Biochemist: This site on a Flavobacterium CUB domain-containing protein mixes greasy strand residues with polar groups and loops. How does a helical minibinder of 64 residues cover the hydrocarbon while leaving the polar groups with partners?

The target sequence is MNQITKSALLLSISFLIFSCSGNGDCTKTITIPELVITSPTGTSYNPAYKMEVPCDYEVTPIKELDKLQNFTYEVIQFQFTPDTGNNTSRFQFKIKLNNPNNYTVKGTAKITVDADGLVSSSDFGSATSLPCNQIEANSNCTITFDKESSLNLGVVKSVKLVNVEFIITK

The starting binder is DAAQRLRAYFFLLLMGNGDDGLRERVAEEILAEYGVERIEELDPQELRELIDERVAEAREAAQQ

Folding the sequences together gives this model.
Amino acid sequence: MNQITKSALLLSISFLIFSCSGNGDCTKTITIPELVITSPTGTSYNPAYKMEVPCDYEVTPIKELDKLQNFTYEVIQFQFTPDTGNNTSRFQFKIKLNNPNNYTVKGTAKITVDADGLVSSSDFGSATSLPCNQIEANSNCTITFDKESSLNLGVVKSVKLVNVEFIITK
Amino acid sequence: DAAQRLRAYFFLLLMGNGDDGLRERVAEEILAEYGVERIEELDPQELRELIDERVAEAREAAQQ
Repeated sequence: MNQITKSALLLSISFLIFSCSGNGDCTKTITIPELVITSPTGTSYNPAYKMEVPCDYEVTPIKELDKLQNFTYEVIQFQFTPDTGNNTSRFQFKIKLNNPNNYTVKGTAKITVDADGLVSSSDFGSATSLPCNQIEANSNCTITFDKESSLNLGVVKSVKLVNVEFIITK
Repeated sequence: DAAQRLRAYFFLLLMGNGDDGLRERVAEEILAEYGVERIEELDPQELRELIDERVAEAREAAQQ
């Protein structure tokens, strides 16, 4: 579990050292793919990013997420209260996930937010009464989230919705 | 602002990864053990490692 997140940070440090090795000063820009972090209660994503590497760096093929192509969503509620007056913040949303296809899909929501300029994705599964891991043909599922968090654990002034996708699993 | 990004990082880590508040409880325990009030008073890499380790331990214990 810890290794995936640490690997992303350690890779950044390691690449700085690698760049100093000097390979005729040739560098190229590659994209490190979005890293999926799965837990029993939810899925989160470390965003893709670009870095410079030596031209002879061998790039591992990027595994693309299997995104549902014919998918729509409706934001019923999206609300962030940065200070409730009780030394907490409160983040709430209700998002309707529509499957307009003629077949049932299995997967997870990928909800991308921007918190004070930091963009991150997850399924936010811990607070939903229905995880929406399956959406029937021509039907929908509403994912609901409502959580308070102590301001001691992180003060954020704004949270904005960036995107909602549905990632298909086997 | 680096401090702002660090606060947003931990907010999203604790809020968005879902686990019935386990990560938050672990983070509060760590703050209390170190005698600090806010997460930015601790080294962010060490704090992240401690949270992940203790969350993993708590999940394993709960599955016994």

Structural biologist: We can compare each mutant with the parent sequence, meaning the best design up to that point. All structures and binding changes here are computed, not measured.

Biochemist: Would I39Q+E49Q+E53D bind the target less well than the starting binder?

Structural biologist: Yes, it is predicted to bind less well. Binder I39 sits in a loop, resting against target L153 and sharing a backbone hydrogen bond with target N152. E49 and E53, in binder helix 3, make no lasting contact. The mutant cannot be placed reliably. Polar glutamine may be a poor partner for leucine, but the three substitutions aren't separated.

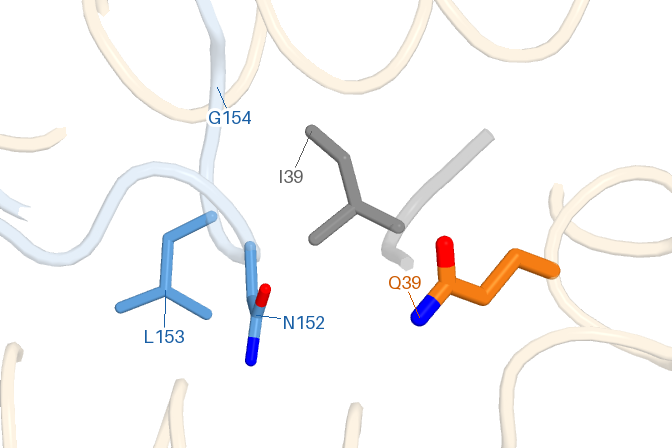
I39Q is laid onto the parent's pose beside target N152, L153 and G154, with the old side chain gray, the new one orange and target residues blue. Each close-up shows one of several predicted models, with close polar atoms joined by dashes; the discussion ignores those that don't recur across predictions.

Biochemist: If we make E28D, do we lose affinity?

Structural biologist: Yes, predicted affinity falls sharply. E28, in binder helix 2, lies against target L153, and with aspartate no convincing binding mode emerges. The charge is unchanged and the side chain is one methylene shorter, which suggests that reach matters here.

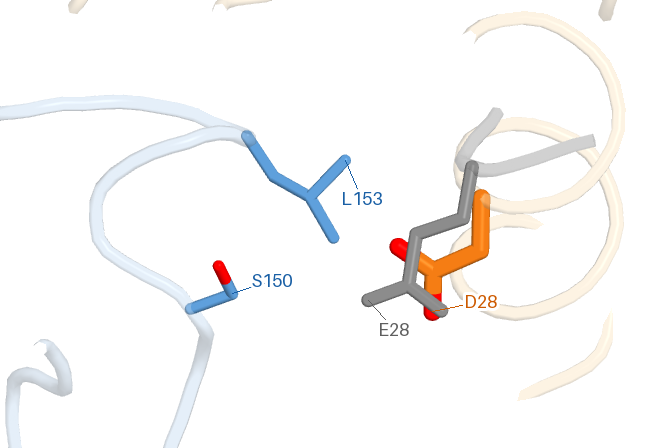
Binder E28D is shown with target S150 and L153.

Biochemist: Is binding preserved in A8N+G21I+R48H?

Structural biologist: No, it is predicted to be greatly reduced. A8, in binder helix 1, nestles against target A115 and L118. Binder loop residue G21 only grazes target K147, and R48 in helix 3 has no regular partner. Asparagine may be too large and polar for the alanine's spot, though with three changes and an uncertain pose that remains a guess.

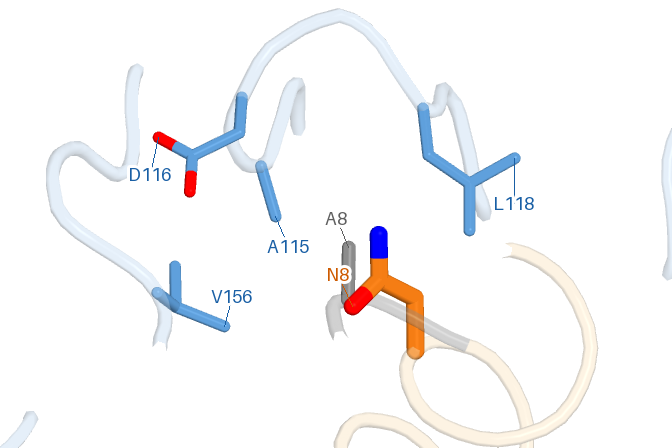
Binder A8N is shown with target A115, D116, L118 and V156.

Biochemist: How's binding affected by M15S?

Structural biologist: Negatively, in the prediction. M15 extends from binder helix 1 to target F91, F145, K147 and S149. Methionine is long and flexible, well suited to fitting against aromatic rings. The serine mutant has no dependable pose, probably because a short hydroxyl side chain cannot fill that space.

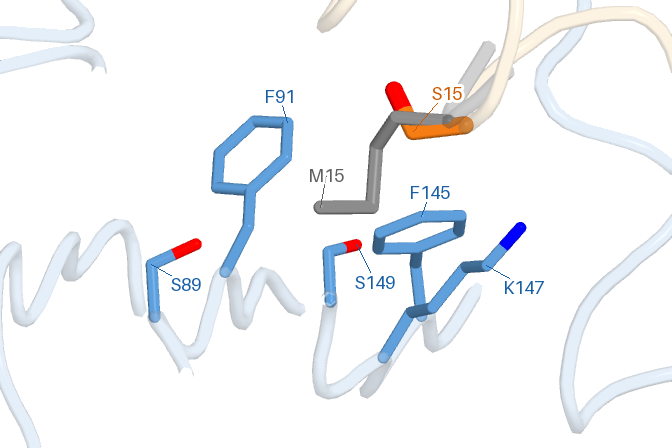
Binder M15S is shown with target F91, F145, K147 and S149.

Biochemist: Is L14F+I39V expected to keep, gain or lose binding?

Structural biologist: It is likely to gain binding, and it becomes the parent sequence. Both binder positions still touch target L153. F14 in helix 1 keeps the backbone hydrogen bond to target K147, and V39 keeps the one to target N152. The new contacts are elsewhere, as binder F11 now meets target A115 and G154. The pair may seat the helix better, but neither substitution can take the credit alone.

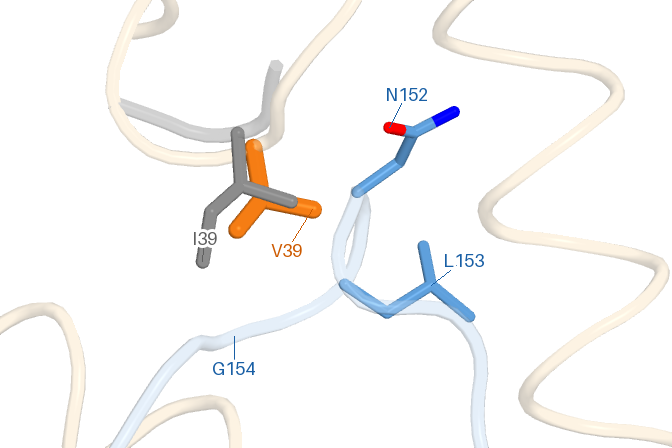
Binder I39V is shown with target N152, L153 and G154.

Biochemist: How should R7Y+A8M rank against this parent sequence?

Structural biologist: Below it in predicted binding. In binder helix 1, R7 lies against target V155, and A8 against target A115 and L118. The mutant shifts position: Y7 merely brushes target L118 and S120, and M8 has no stable contact. Binder Q4 also loses target D116, and binder F11 loses target A115. Together with the A8N mutant, this hints that position 8 has little spare room.

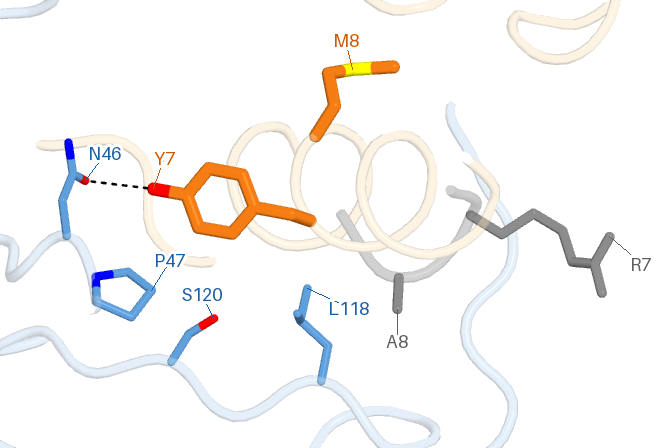
Binder R7Y+A8M is shown near target N46, P47, L118 and S120, with the old binder laid onto the new pose.

Biochemist: Would R7E+Y9R+E37F bind less well than the parent sequence?

Structural biologist: Yes, far less well in the prediction. Binder R7 contacts target V155, while Y9 in the same helix and E37 in a binder loop only skim target L118 and N152, respectively. Each substitution changes a charge, but without a trustworthy pose the contacts cannot tell us which matters.

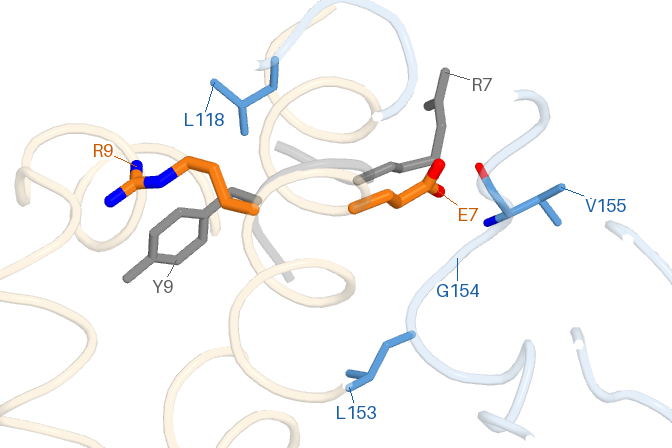
Binder R7E+Y9R is shown with target L118, L153, G154 and V155.

Biochemist: If we make D19N+E28T+V39Y, do we lose affinity?

Structural biologist: Yes, computed affinity falls a long way. Binder loop position 19 loosens its contact with target T41, and binder T28 hardly reaches target L153, echoing the concern about short side chains there. Binder Y39 touches target L153 and G154 but loses the backbone bond to N152. Binder F11 loses target G154, although binder E24 gains a hydrogen bond to target S149. Any of the three changes could contribute.

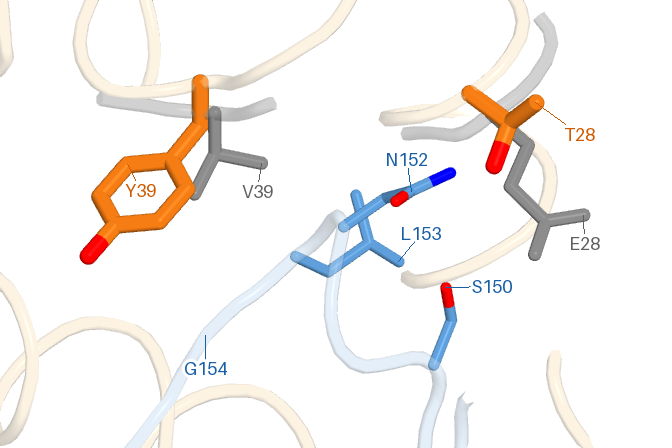
Binder V39Y+E28T is shown with target S150, N152, L153 and G154.

Biochemist: Is binding preserved in L12N+D20N+E24Q?

Structural biologist: No, modelled binding is much reduced. L12 in binder helix 1 covers target A115 and L118, whereas asparagine only grazes target S120. In binder helix 2, Q24 still touches target L153 but cannot form glutamate's salt bridge with target K147. Binder loop position 20 gains just a faint contact with target T41. Losing both hydrophobic packing and a charge pair plausibly explains the drop.

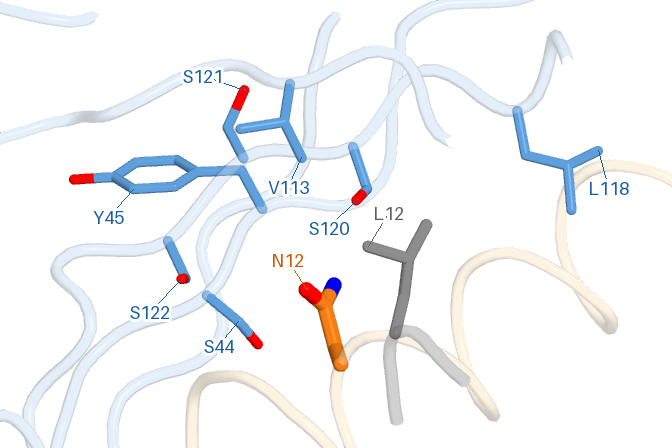
Binder L12N is shown with target residues including V113, L118 and S120.

Biochemist: How's binding affected by F11W+D20E?

Structural biologist: It isn't, really, in the prediction, so the parent sequence stays. Binder F11 sits among target F80, A115, G154, V156 and V159. Tryptophan keeps them all, reaches target F91 and hydrogen-bonds to target S89, while binder position 20 stays unengaged. A larger ring seems to fit, but the extra contacts bring no evident benefit.

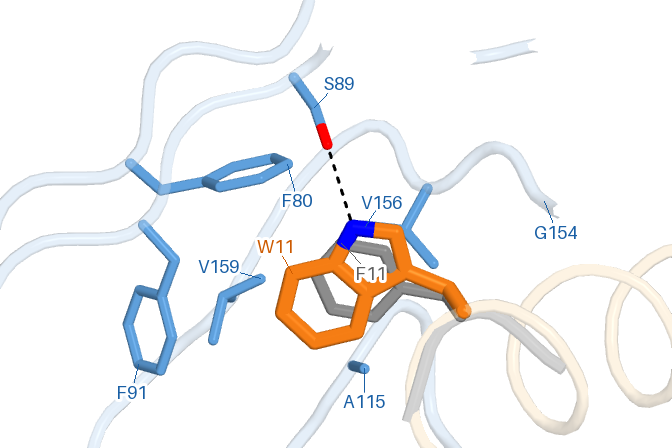
Binder F11W is shown with target residues including F80, S89, F91 and V156.

Biochemist: Should we expect G16S to keep, gain or lose binding?

Structural biologist: It is expected to gain, and it is carried forward. G16, at the end of binder helix 1, scarcely meets target S122 and F124. Serine settles against F124 and makes a backbone-to-backbone hydrogen bond with target G125. Next door, binder N17 and G18 gain hydrogen bonds to target T41. Serine is less flexible than glycine, so it may steady the adjoining loop.

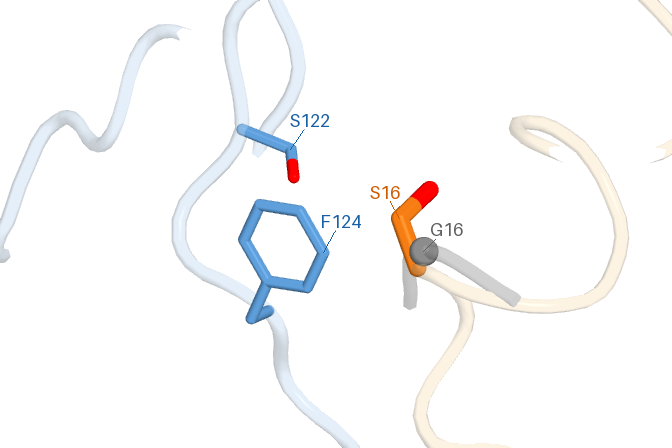
Binder G16S is shown with target S122 and F124.

Biochemist: Where does E37K+R38I rank against the new parent sequence?

Structural biologist: Far below it in predicted binding. In the binder loop, E37 has a backbone hydrogen bond to target N152, which R38 lightly touches, and neither replacement holds a contact. Other contacts rearrange: binder R7 trades target V155 for G154, and binder G18 loses its bond to target T41. The changed charges may disturb how the whole binder sits.

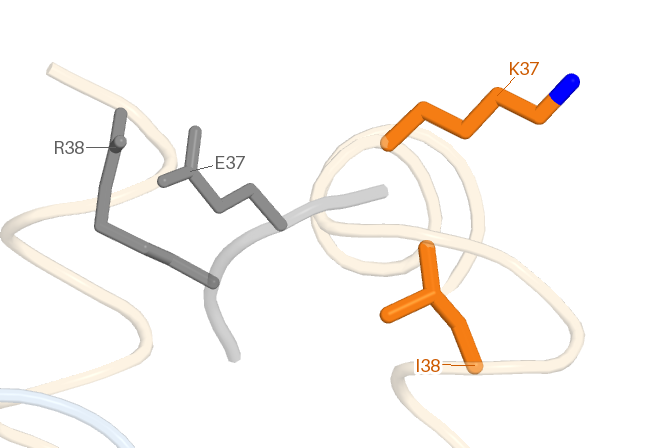
Binder E37K+R38I is shown with the old binder laid onto the new pose and no target residue near enough to draw.

Biochemist: Would F10Y+E28Q bind less well than the parent sequence?

Structural biologist: No, it is predicted to bind about as well, and it isn't adopted. Position 10 in binder helix 1 stays at the fringe, near target L153. Binder Q28 loses a hydrogen bond to target S150 but still lies against L153. Glutamine has glutamate's length, so comparison with E28D suggests that reach matters more than charge.

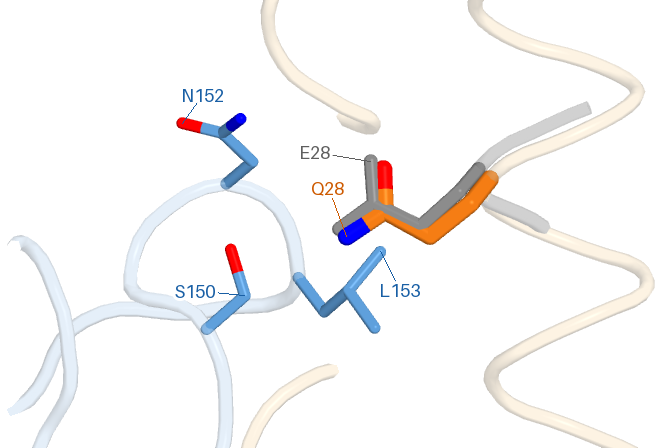
Binder E28Q is shown with target S150, N152 and L153.

Biochemist: If we make F14L+M15I, do we lose affinity?

Structural biologist: Yes, predicted affinity falls. Binder L14 keeps target L153 but loses the backbone bond to K147. Binder I15 keeps target F91, F145 and K147, but loses S149 and a backbone bond to S126. Leucine makes the K147 bond in the starting binder, so branched isoleucine may be altering the local fit, though the reversal at position 14 could also contribute.

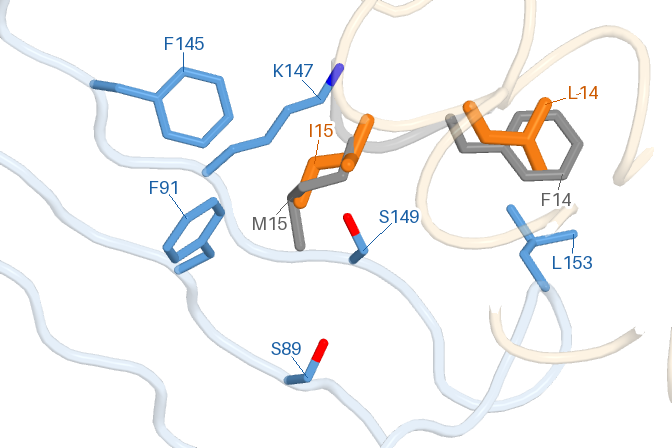
Binder F14L+M15I is shown with target F91, F145, K147, S149 and L153.

Biochemist: Is binding preserved in G18S?

Structural biologist: Yes, essentially preserved in the prediction, and the parent sequence is retained. This binder loop residue gives up its backbone bond with target T41 and leans on target S126 instead. The loss and the gain may roughly cancel.

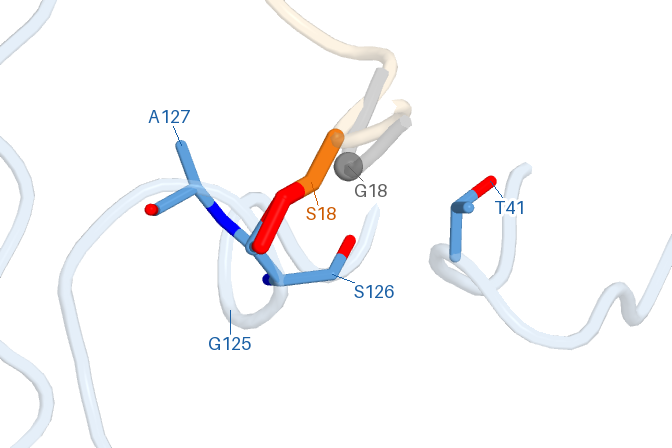
Binder G18S is shown with target T41, G125, S126 and A127.

Biochemist: How's binding affected by E24L?

Structural biologist: Very negatively, as modelled. Binder E24 pairs with target K147 and touches target L153, and the mutant has no well-defined pose. Leucine could supply hydrocarbon but no negative charge. The mutant containing E24Q also fares badly, so the salt bridge looks important.

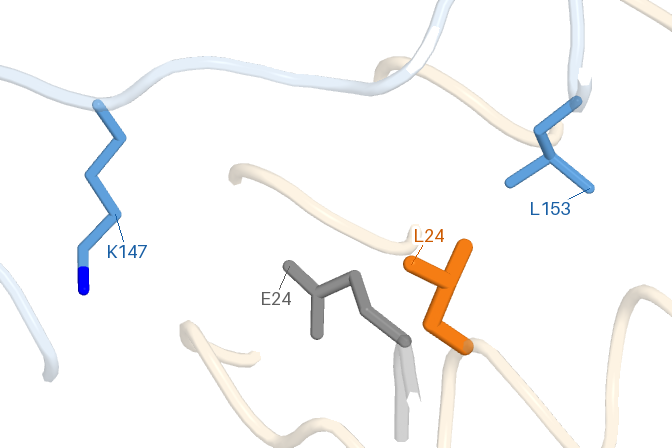
Binder E24L is shown with target K147 and L153.

Biochemist: Is F10Y+G18S+R48M expected to keep, gain or lose binding?

Structural biologist: A gain is predicted, making this the parent sequence. Here binder S18 keeps the backbone bond with target T41 and also rests against target G125. Binder Y10 only skims target L153 and G154, and binder M48 has no persistent contact. G18S alone is neutral, as is F10Y alongside E28Q, so the benefit may come from the combination or indirectly from R48M. The contacts don't settle it.

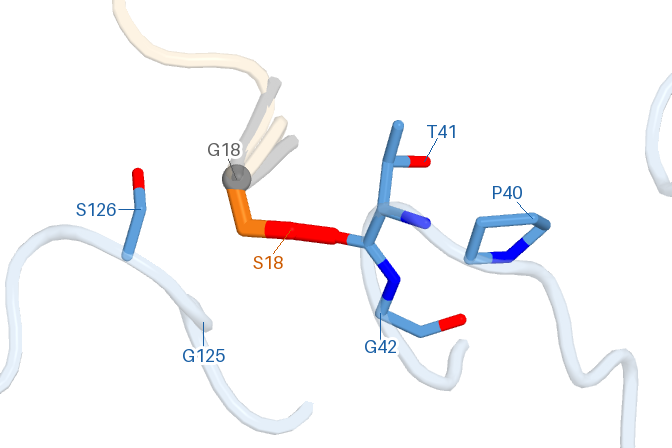
Binder G18S is shown with target P40, T41, G42, G125 and S126.

Biochemist: How should R23K+V39F rank against that parent sequence?

Structural biologist: Far below it in computed binding. Position 23 in binder helix 2 has no steady partner either way, and binder F39 keeps valine's contacts with target N152 and L153. Binder N17 loses a backbone bond to target K147, while binder A27 gains target L153. Those changes hardly explain so large a drop, although both mutants with an aromatic residue at 39 fare poorly.

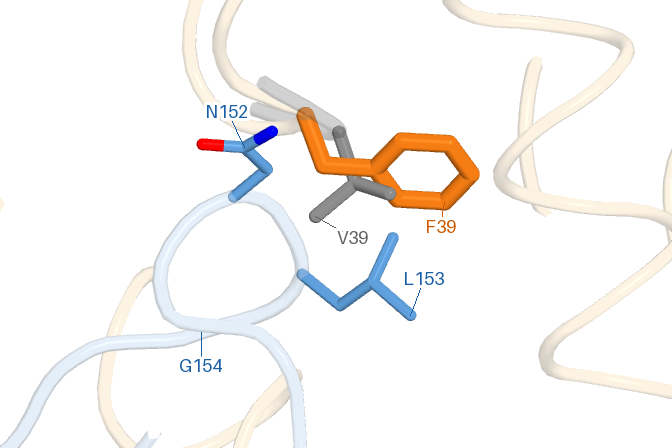
Binder V39F is shown with target N152, L153 and G154.

Biochemist: Which design comes out best overall?

Structural biologist: The one carrying F10Y+L14F+G16S+G18S+I39V+R48M. It is predicted to bind far better than the start, with a confidently modelled interface.

Its sequence is DAAQRLRAYYFLLFMSNSDDGLRERVAEEILAEYGVERVEELDPQELMELIDERVAEAREAAQQ

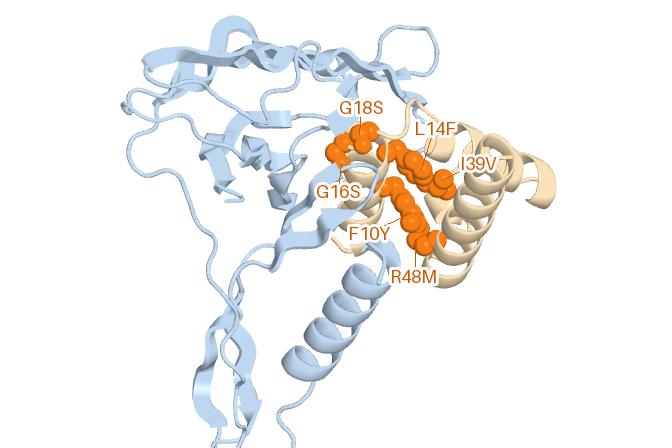
The final complex is shown with the target pale blue, the binder pale orange and side chains that differ from the start as orange spheres.

Biochemist: So what does this target want from a binder?

Structural biologist: The predictions favor a hydrophobic face on binder helix 1: an aromatic ring at 11 against target F80, V156 and V159, methionine at 15 against target F91 and F145, and a small alanine at 8 with leucine at 12 by target L118. They favor serine at binder 16 beside target F124, followed by a loop whose backbone bonds to target T41.

Around target L153, the best design places phenylalanine at 14 and valine at 39, whose backbones bond to target K147 and N152. Its two glutamates there appear to do different jobs: binder 24 needs its charge for K147, while 28 mainly needs length.

The clearest things to avoid are shortening binder 15 or 28 and removing the charge at 24. Larger residues at 8, polar ones at 12, polar or aromatic ones at 39 and replacements for E37 also look unfavorable, though that evidence comes only from combined substitutions.